Client: The target is a methanol metabolism-related c-type cytochrome, or possibly one domain of it: MKAAVPLLAFATFFATAALAQDKPNVEAVNTDGVRWFNSDETPTYKIAEDGTIDWPTFSGYRRYHAECHVCHGPDGEGSSYAPALKNSALRMDYYDFYAVVADGRQKVGQAENQVMPAFGANPNVMCYLDDIYTYLRARGTDGVPRGRPAKKEAKSEAYAEAEKSCMGGS

The starting design is a 73-residue minibinder: GFLRFLSDVLNGNPSPRSAEKLFEKRHEKELKEAKTGEEREKLEKYREVFEKKMKAEGFKSLKDILEALLKID

Computed backbone of the complex, before any changes:
């Protein structure tokens, strides 16, 4: 105890429990040549030591602001119409994020009477949804600051091919 | 519905890992919400076809997978 009691909270208290609980799973540990993935095999961002972000995350910045920000506010910060997606993207599991965007949502409840439209038939959203997801998570962890990212990787050939395939040569 | 969601997601060309995860989670949800044996049987058939196509052709054939699933319905 400490006298007793709180020692439950800490056999390894020094540095371990609280920090681990505050860290979302955003570390990039694998890639398919198009995007980076975390240990749960979910898309995530990759930031170099000099601040350079991966192309998909920069693509997410652009597409978020083209498709999402009118309702959700700039930089994922939220608005009076819709919640701060930078926080939602850290809290929601990947499937739930995808399902809300694709299917839309009308949630009854004391808090919200807004409607999220279904974007599932919109390739300008769906072909970039992984990118938007990684950008918003980078905003949520402060890995990417507000505003246009200053440094980004060039678009890889693998990414360009995947993008062209999804957009149908449109 | 289940096929509409998959069509929307698969036409977005996700990575193989993402697509399998999205399929599995949506399938689990729909199976829990199924109200009849017919609905459950159809869902299990979708899973069977999806898994066979993924094993045989991988994710480069998402449109073929979706087409096969639509024929069940």
């Amino acid at each position: 105890m400490k006298a007793a009691v709180p020692l439950l909270a800490f056999a390894t208290f020094f540095a371990t429990a609280a920090l681990a609980q505050d860290k979302p799973n955003v570390e990039a540990v694998n890639t398919d040549g198009v995007r980076w993935f975390n240990s749960d095999e979910t898309p995530t961002y990759k930031i170099a030591e000099d601040g350079t972000i991966d192309w998909p995350t920069f693509s997410g910045y652009r597409r978020y602001h083209a498709e999402c920000h009118v309702c959700h506010g700039p930089d994922g910060e939220g608005s009076s119409y819709a919640p701060a997606l930078k926080n939602s993207a850290l809290r929601m599991d990947y499937y739930d994020f995808y399902a809300v965007v694709a299917d839309g949502r009308q949630k009854v409840g004391q808090a919200e009477n807004q409607v999220m439209p279904a974007f599932g038939a919109n390739p300008n959203v769906m072909c970039y949804l992984d990118d938007i997801y990684t950008y918003l998570r980078a905003r949520g962890t402060d890995g990417v600051p507000r505003g246009r990212p200053a440094k980004k990787e060039a678009k890889s050939e693998a990414y360009a091919e995947a993008e062209k395939s999804c957009m149908g040569g449109s | 519905g289940f096929l509409r969601f998959l069509s929307d997601v698969l036409n977005g060309n996700p990575s193989p890992r993402s697509a399998e995860k999205l399929f599995e989670k949506r399938h689990e949800k729909e199976l829990k919400e199924a109200k009849t044996g017919e609905e459950r049987e159809k869902l299990e058939k979708y899973r069977e076809v999806f898994e066979k196509k993924m094993k045989a052709e991988g994710f480069k054939s998402l449109k073929d997978i979706l087409e096969a699933l639509l024929k069940i319905d």

Where do they meet?

Consultant: The site centers on a helical stretch of the target carrying Y94, Y95, Y98, A99 and A102, bordered by acidic D93 and D103 and a loop bearing F37, D40 and E41. The binder faces it with its first two helices and the loop between them. All structures and binding effects here are computed, not measured.

Client: What happens with F5M+V9I+R17H+S18A in the binder?

Consultant: This candidate comes out behind the start in the prediction. F5 rests against target Y95, A99 and A102, whereas methionine only grazes D103. H17 loosens the contact with target E41, and A18 cannot hydrogen-bond to Y94, while I9 still meets Y98. Any of those losses could contribute.

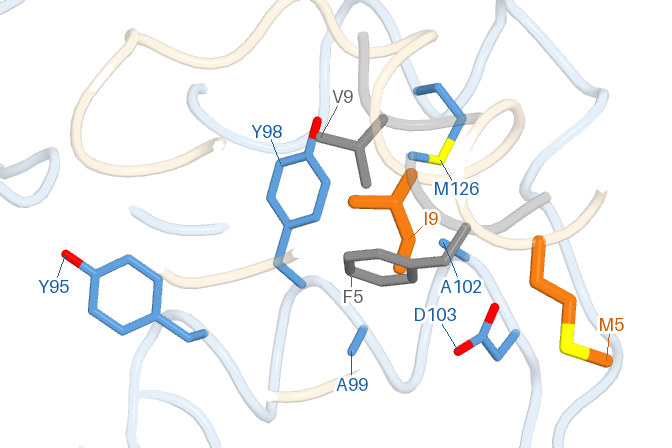
F5M and V9I near target Y95, Y98 and A102, with old side chains gray, new ones orange and target residues blue. These views use one predicted model apiece and draw its polar contacts as dashes; a bond that most other predictions lack is treated as absent in the text.

Client: And G12M?

Consultant: It is predicted to diminish binding sharply. The glycine, on helix 1, just brushes target M126, C127 and C166, and with methionine there is no reliable docking arrangement. The contacts don't reveal why.

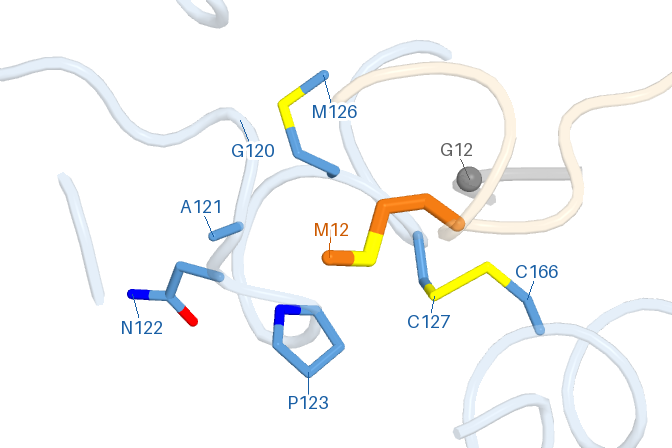
G12M beside target M126, C127 and C166.

Client: How does N13F+S15P+S18A+R26Q fare?

Consultant: Far behind in the prediction, with no trustworthy pose. In the start, loop residues N13 and S15 touch target C166 and F37, S18 bonds to Y94, and R26 pairs with D103. Alanine lacks the hydroxyl, glutamine lacks the charge and proline restricts the loop, so blame can't be assigned.

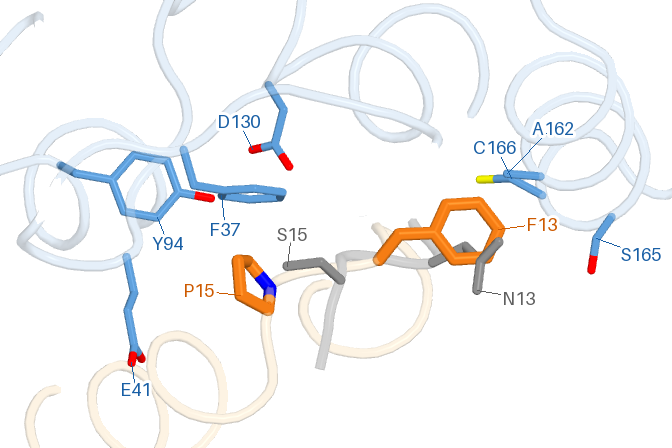
N13F and S15P near target F37 and C166.

Client: What about F5I+R17E+K21M+K29R?

Consultant: Predicted binding falls steeply, and the binder's placement becomes uncertain. The aromatic ring at position 5 goes, as does the amine with which K21 bonds to target T42 and the backbone of D40. R17E may also put an acid beside target E41.

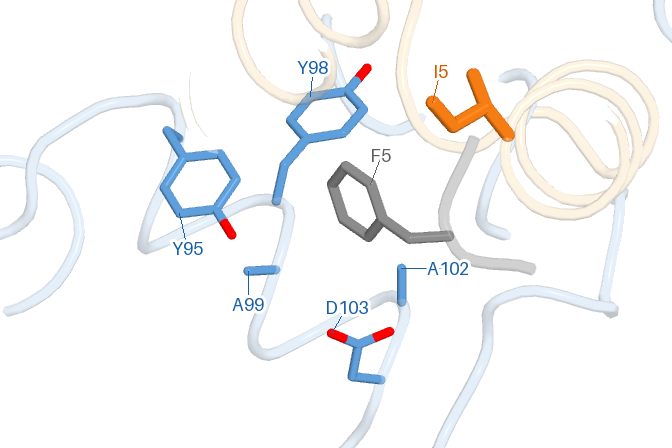
F5I, laid onto the earlier design's pose, by target Y95, A99 and A102.

Client: Suppose we take F5L+R17Y+L22I+K29R?

Consultant: That comes out far behind too, without a dependable predicted complex. Binder L22, on helix 2, nestles against target Y94, Y95 and Y98. Isoleucine branches closer to the backbone and might fit differently, but F5 and R17 change at the same time.

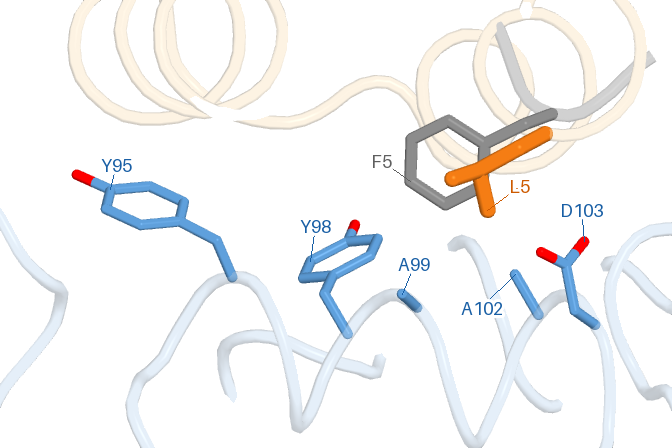
F5L facing target Y95, Y98 and A102.

Client: What does D8I+N13S+H27L+L62H do?

Consultant: Predicted binding is essentially unchanged. I8 removes a negative charge near target D103 and adds contact with A102. S13 trades target C166 for C127 and hydrogen bonds to the M126 backbone. Positions 27 and 62 have no lasting target contact. Gains and losses may cancel, and the start remains the current lead.

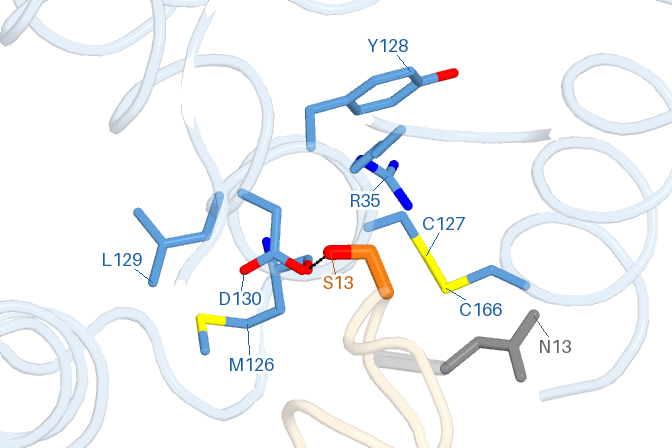
N13S near target M126, C127 and C166.

Client: And K25M by itself?

Consultant: It is predicted to diminish binding. K25, on helix 2, forms a salt bridge with target D93 while lying against Y95. Methionine offers a similar greasy length without the charge, and its pose is unresolved, which suggests the salt bridge matters.

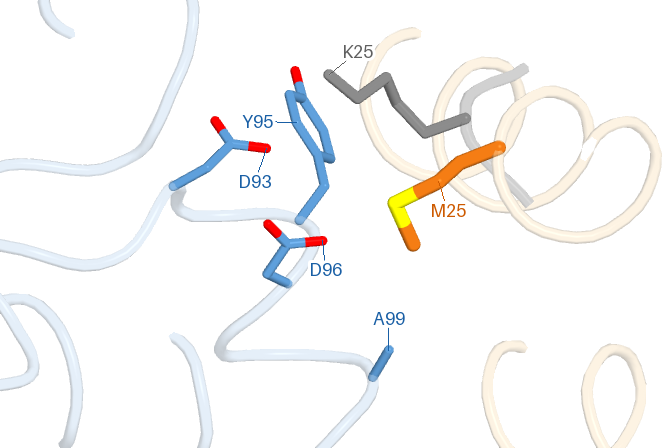
K25M next to target D93 and Y95.

Client: How about R26K?

Consultant: The prediction puts it behind. Lysine still leans on target Y95 but loses arginine's hydrogen bond to it and the salt bridge to D103. Positive charge alone seems insufficient; arginine's longer reach and broad guanidinium group probably let it serve both partners.

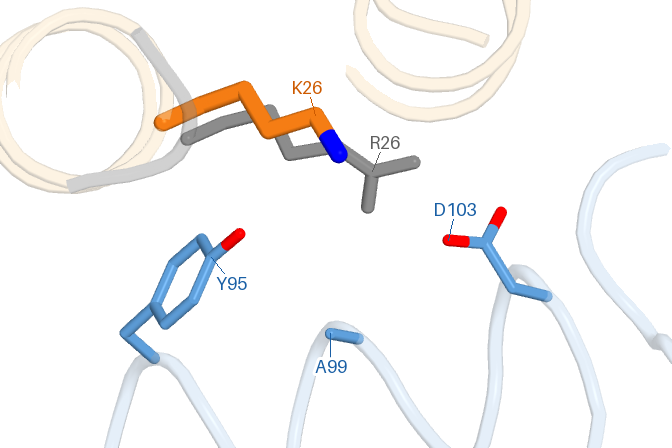
R26K with target Y95, A99 and D103.

Client: What about K32A?

Consultant: It is predicted to boost binding, and this candidate becomes the current lead. Binder position 32, on helix 2, has no steady contact with the target before or after, so contacts don't explain the gain. Alanine might stabilize the helix, but that is conjecture.

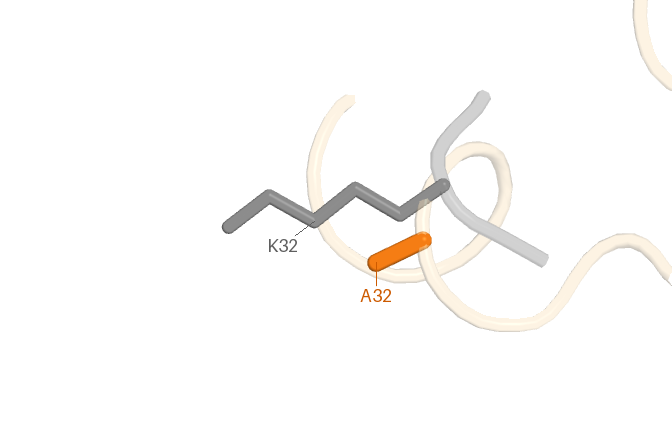
K32A, with no target residue close enough to be drawn.

Client: What if S15N is added to that?

Consultant: It comes out far behind the current lead in the prediction. The asparagine keeps the loop's contact with target F37 and adds a hydrogen bond to target D32. Those contacts leave the drop unexplained: an extra hydrogen bond is no guarantee of improvement.

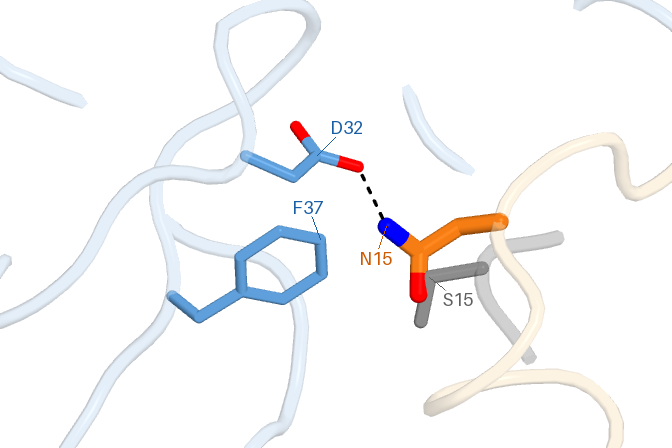
S15N beside target D32 and F37.

Client: And F5Y+K21Y+K25E+K29N?

Consultant: These mutations are predicted to diminish binding greatly, leaving no credible pose. K25E turns the partner of target D93 into a like charge, a plausible cause. However, position 5 also gains a hydroxyl and K21's bond to the target D40 backbone is put at risk.

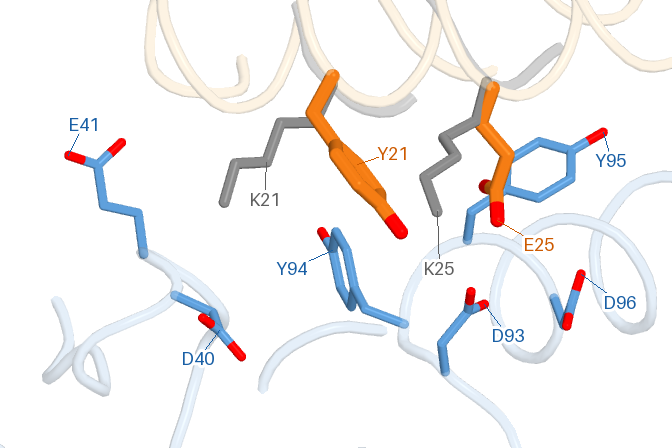
K21Y and K25E, laid onto the earlier design's pose, near target D40, D93 and Y95.

Client: How does P14E+S15V+K21M+L22F do?

Consultant: It trails by a wide margin in the prediction, and docking is unclear. Phenylalanine may crowd the target tyrosines around binder L22. P14E removes a rigid loop residue and could bring an acid near target D130. Neither effect is tested alone.

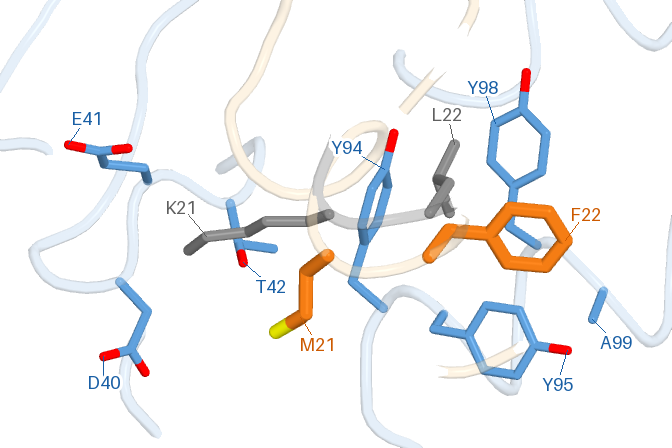
L22F and K21M, laid onto the earlier design's pose, by target D40, Y94, Y95 and Y98.

Client: What about D64S?

Consultant: It comes out behind in the prediction. Neither side chain at this helix 4 position stays in touch with the target, so any cause is probably indirect.

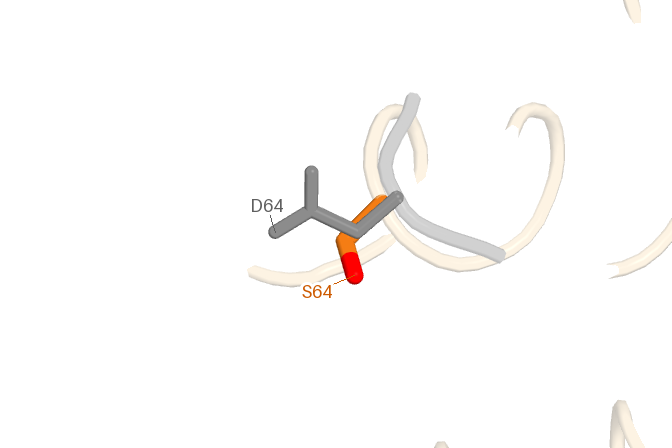
D64S, with no target residue within drawing range.

Client: And F5A+R17L+L22M+R26N?

Consultant: Expect much weaker binding, with no convincing modelled pose. Alanine strips away the ring lying on target Y95, A99 and A102. Replacing R17 and R26 removes the charges that pair with target E41 and D103, and position 22 changes shape as well.

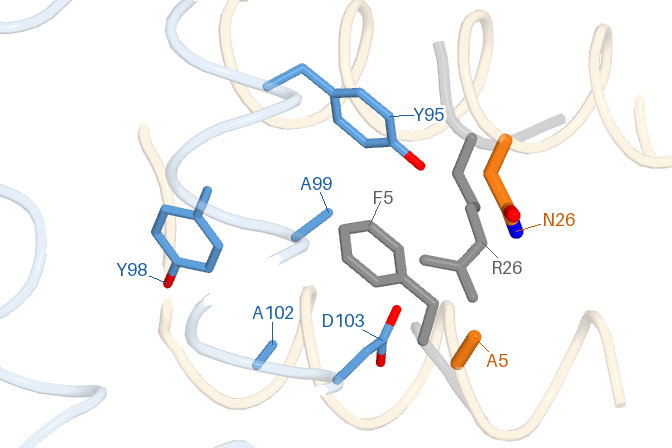
F5A and R26N opposite target Y95, A102 and D103.

Client: What does G12H+S15N+S18V+K21L give?

Consultant: This candidate comes out ahead in the prediction and becomes the current lead, retaining K32A. H12 settles against target P123, M126 and C166, which offer nonpolar surface that glycine can hardly reach. V18 touches F37 as well as Y94, and N15 bonds to target D32. L21 gives up the bond to the target D40 backbone, while binder N11 loses its bond to G120 and N13 its contacts with A162 and C166.

Added packing may outweigh those losses, but no single mutation earns the credit. S15N alone fares badly, so its effect appears to depend on its companions. And given H12, bulk alone can't readily explain the G12M result.

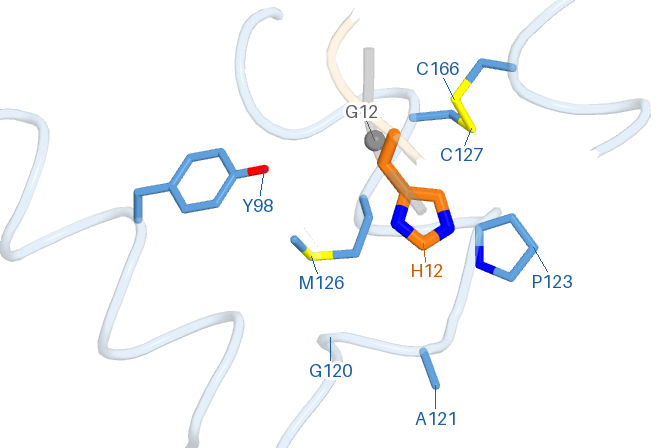
G12H among target P123, M126 and C166.

Client: From there, what about F5L+N15R+R26S+K29R?

Consultant: Predicted binding drops heavily, and the binder shifts. L5 touches target A102 and D103 but loses Y95, Y98 and A99. S26 and R29 let go of Y95, and the salt bridge to D103 disappears. R15 swaps target D32 for the E41 backbone, and binder K25 gains a salt bridge to D96. The new contacts apparently can't make up for a loosened hold on the tyrosines.

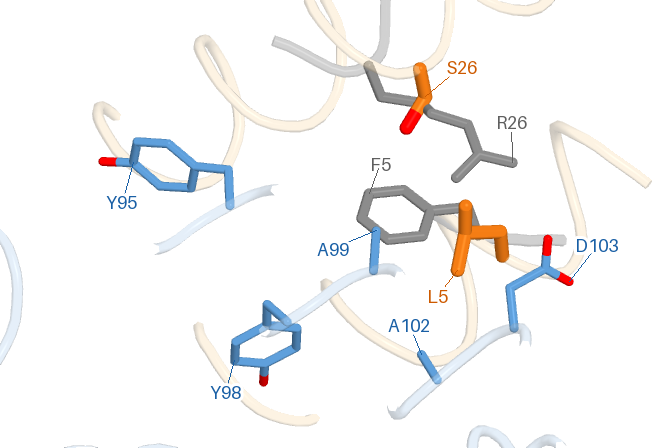
F5L and R26S near target Y95, Y98 and D103.

Client: And K53E?

Consultant: The reversal is predicted to diminish binding. Position 53, on helix 3, makes no persistent target contact with either charge, so the interface offers no explanation.

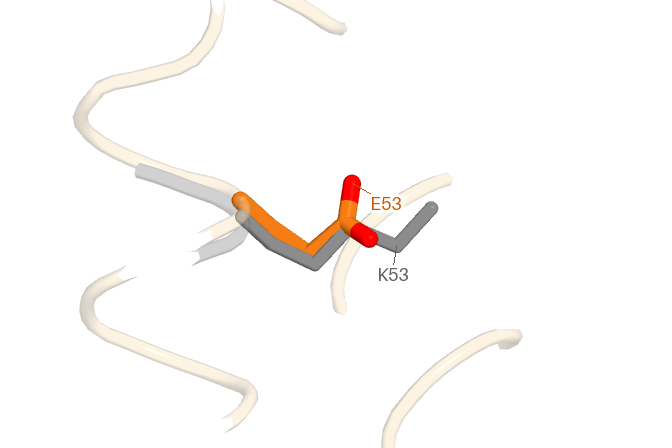
K53E, with no target residue near enough to show.

Client: Which design is best overall?

Consultant: The one carrying G12H+S15N+S18V+K21L+K32A. It comes out far ahead of the start in the prediction, with a confidently modelled interface. Its sequence is: GFLRFLSDVLNHNPNPRVAELLFEKRHEKELAEAKTGEEREKLEKYREVFEKKMKAEGFKSLKDILEALLKID

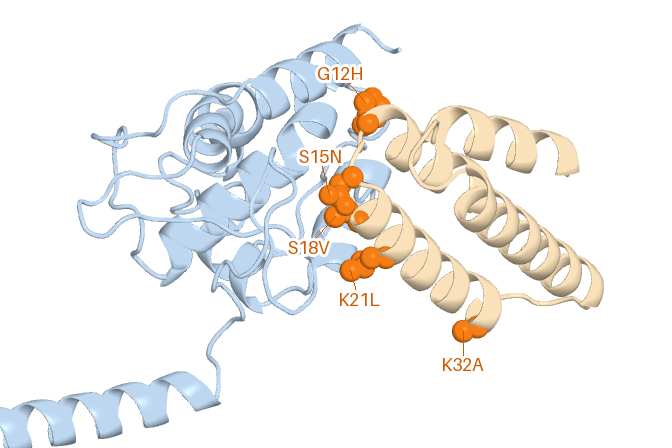
The final complex, with the target pale blue, the binder pale orange and side chains that differ from the start as orange spheres.

Client: So what does this target want from a binder?

Consultant: The predictions favor nonpolar cover over target Y94, Y95 and Y98, supplied by binder F5, V9, V18 and L22. Every candidate replacing F5 or L22 falls behind, though always with other mutations present. Beside that patch they favor positive side chains facing the target's acids: lysine at 25 for D93 and specifically arginine at 26 for D103, both supported by single mutations. R17 pairs with E41, on less direct evidence.

At the edge, they favor H12 against target P123, M126 and C166, together with N15, V18 and L21 as a set. They disfavor methionine at 12, N15 on its own, and loss of the salt bridges at 25 and 26. Away from the interface, they favor alanine at 32 and keeping K53 and D64, for reasons the contacts don't show.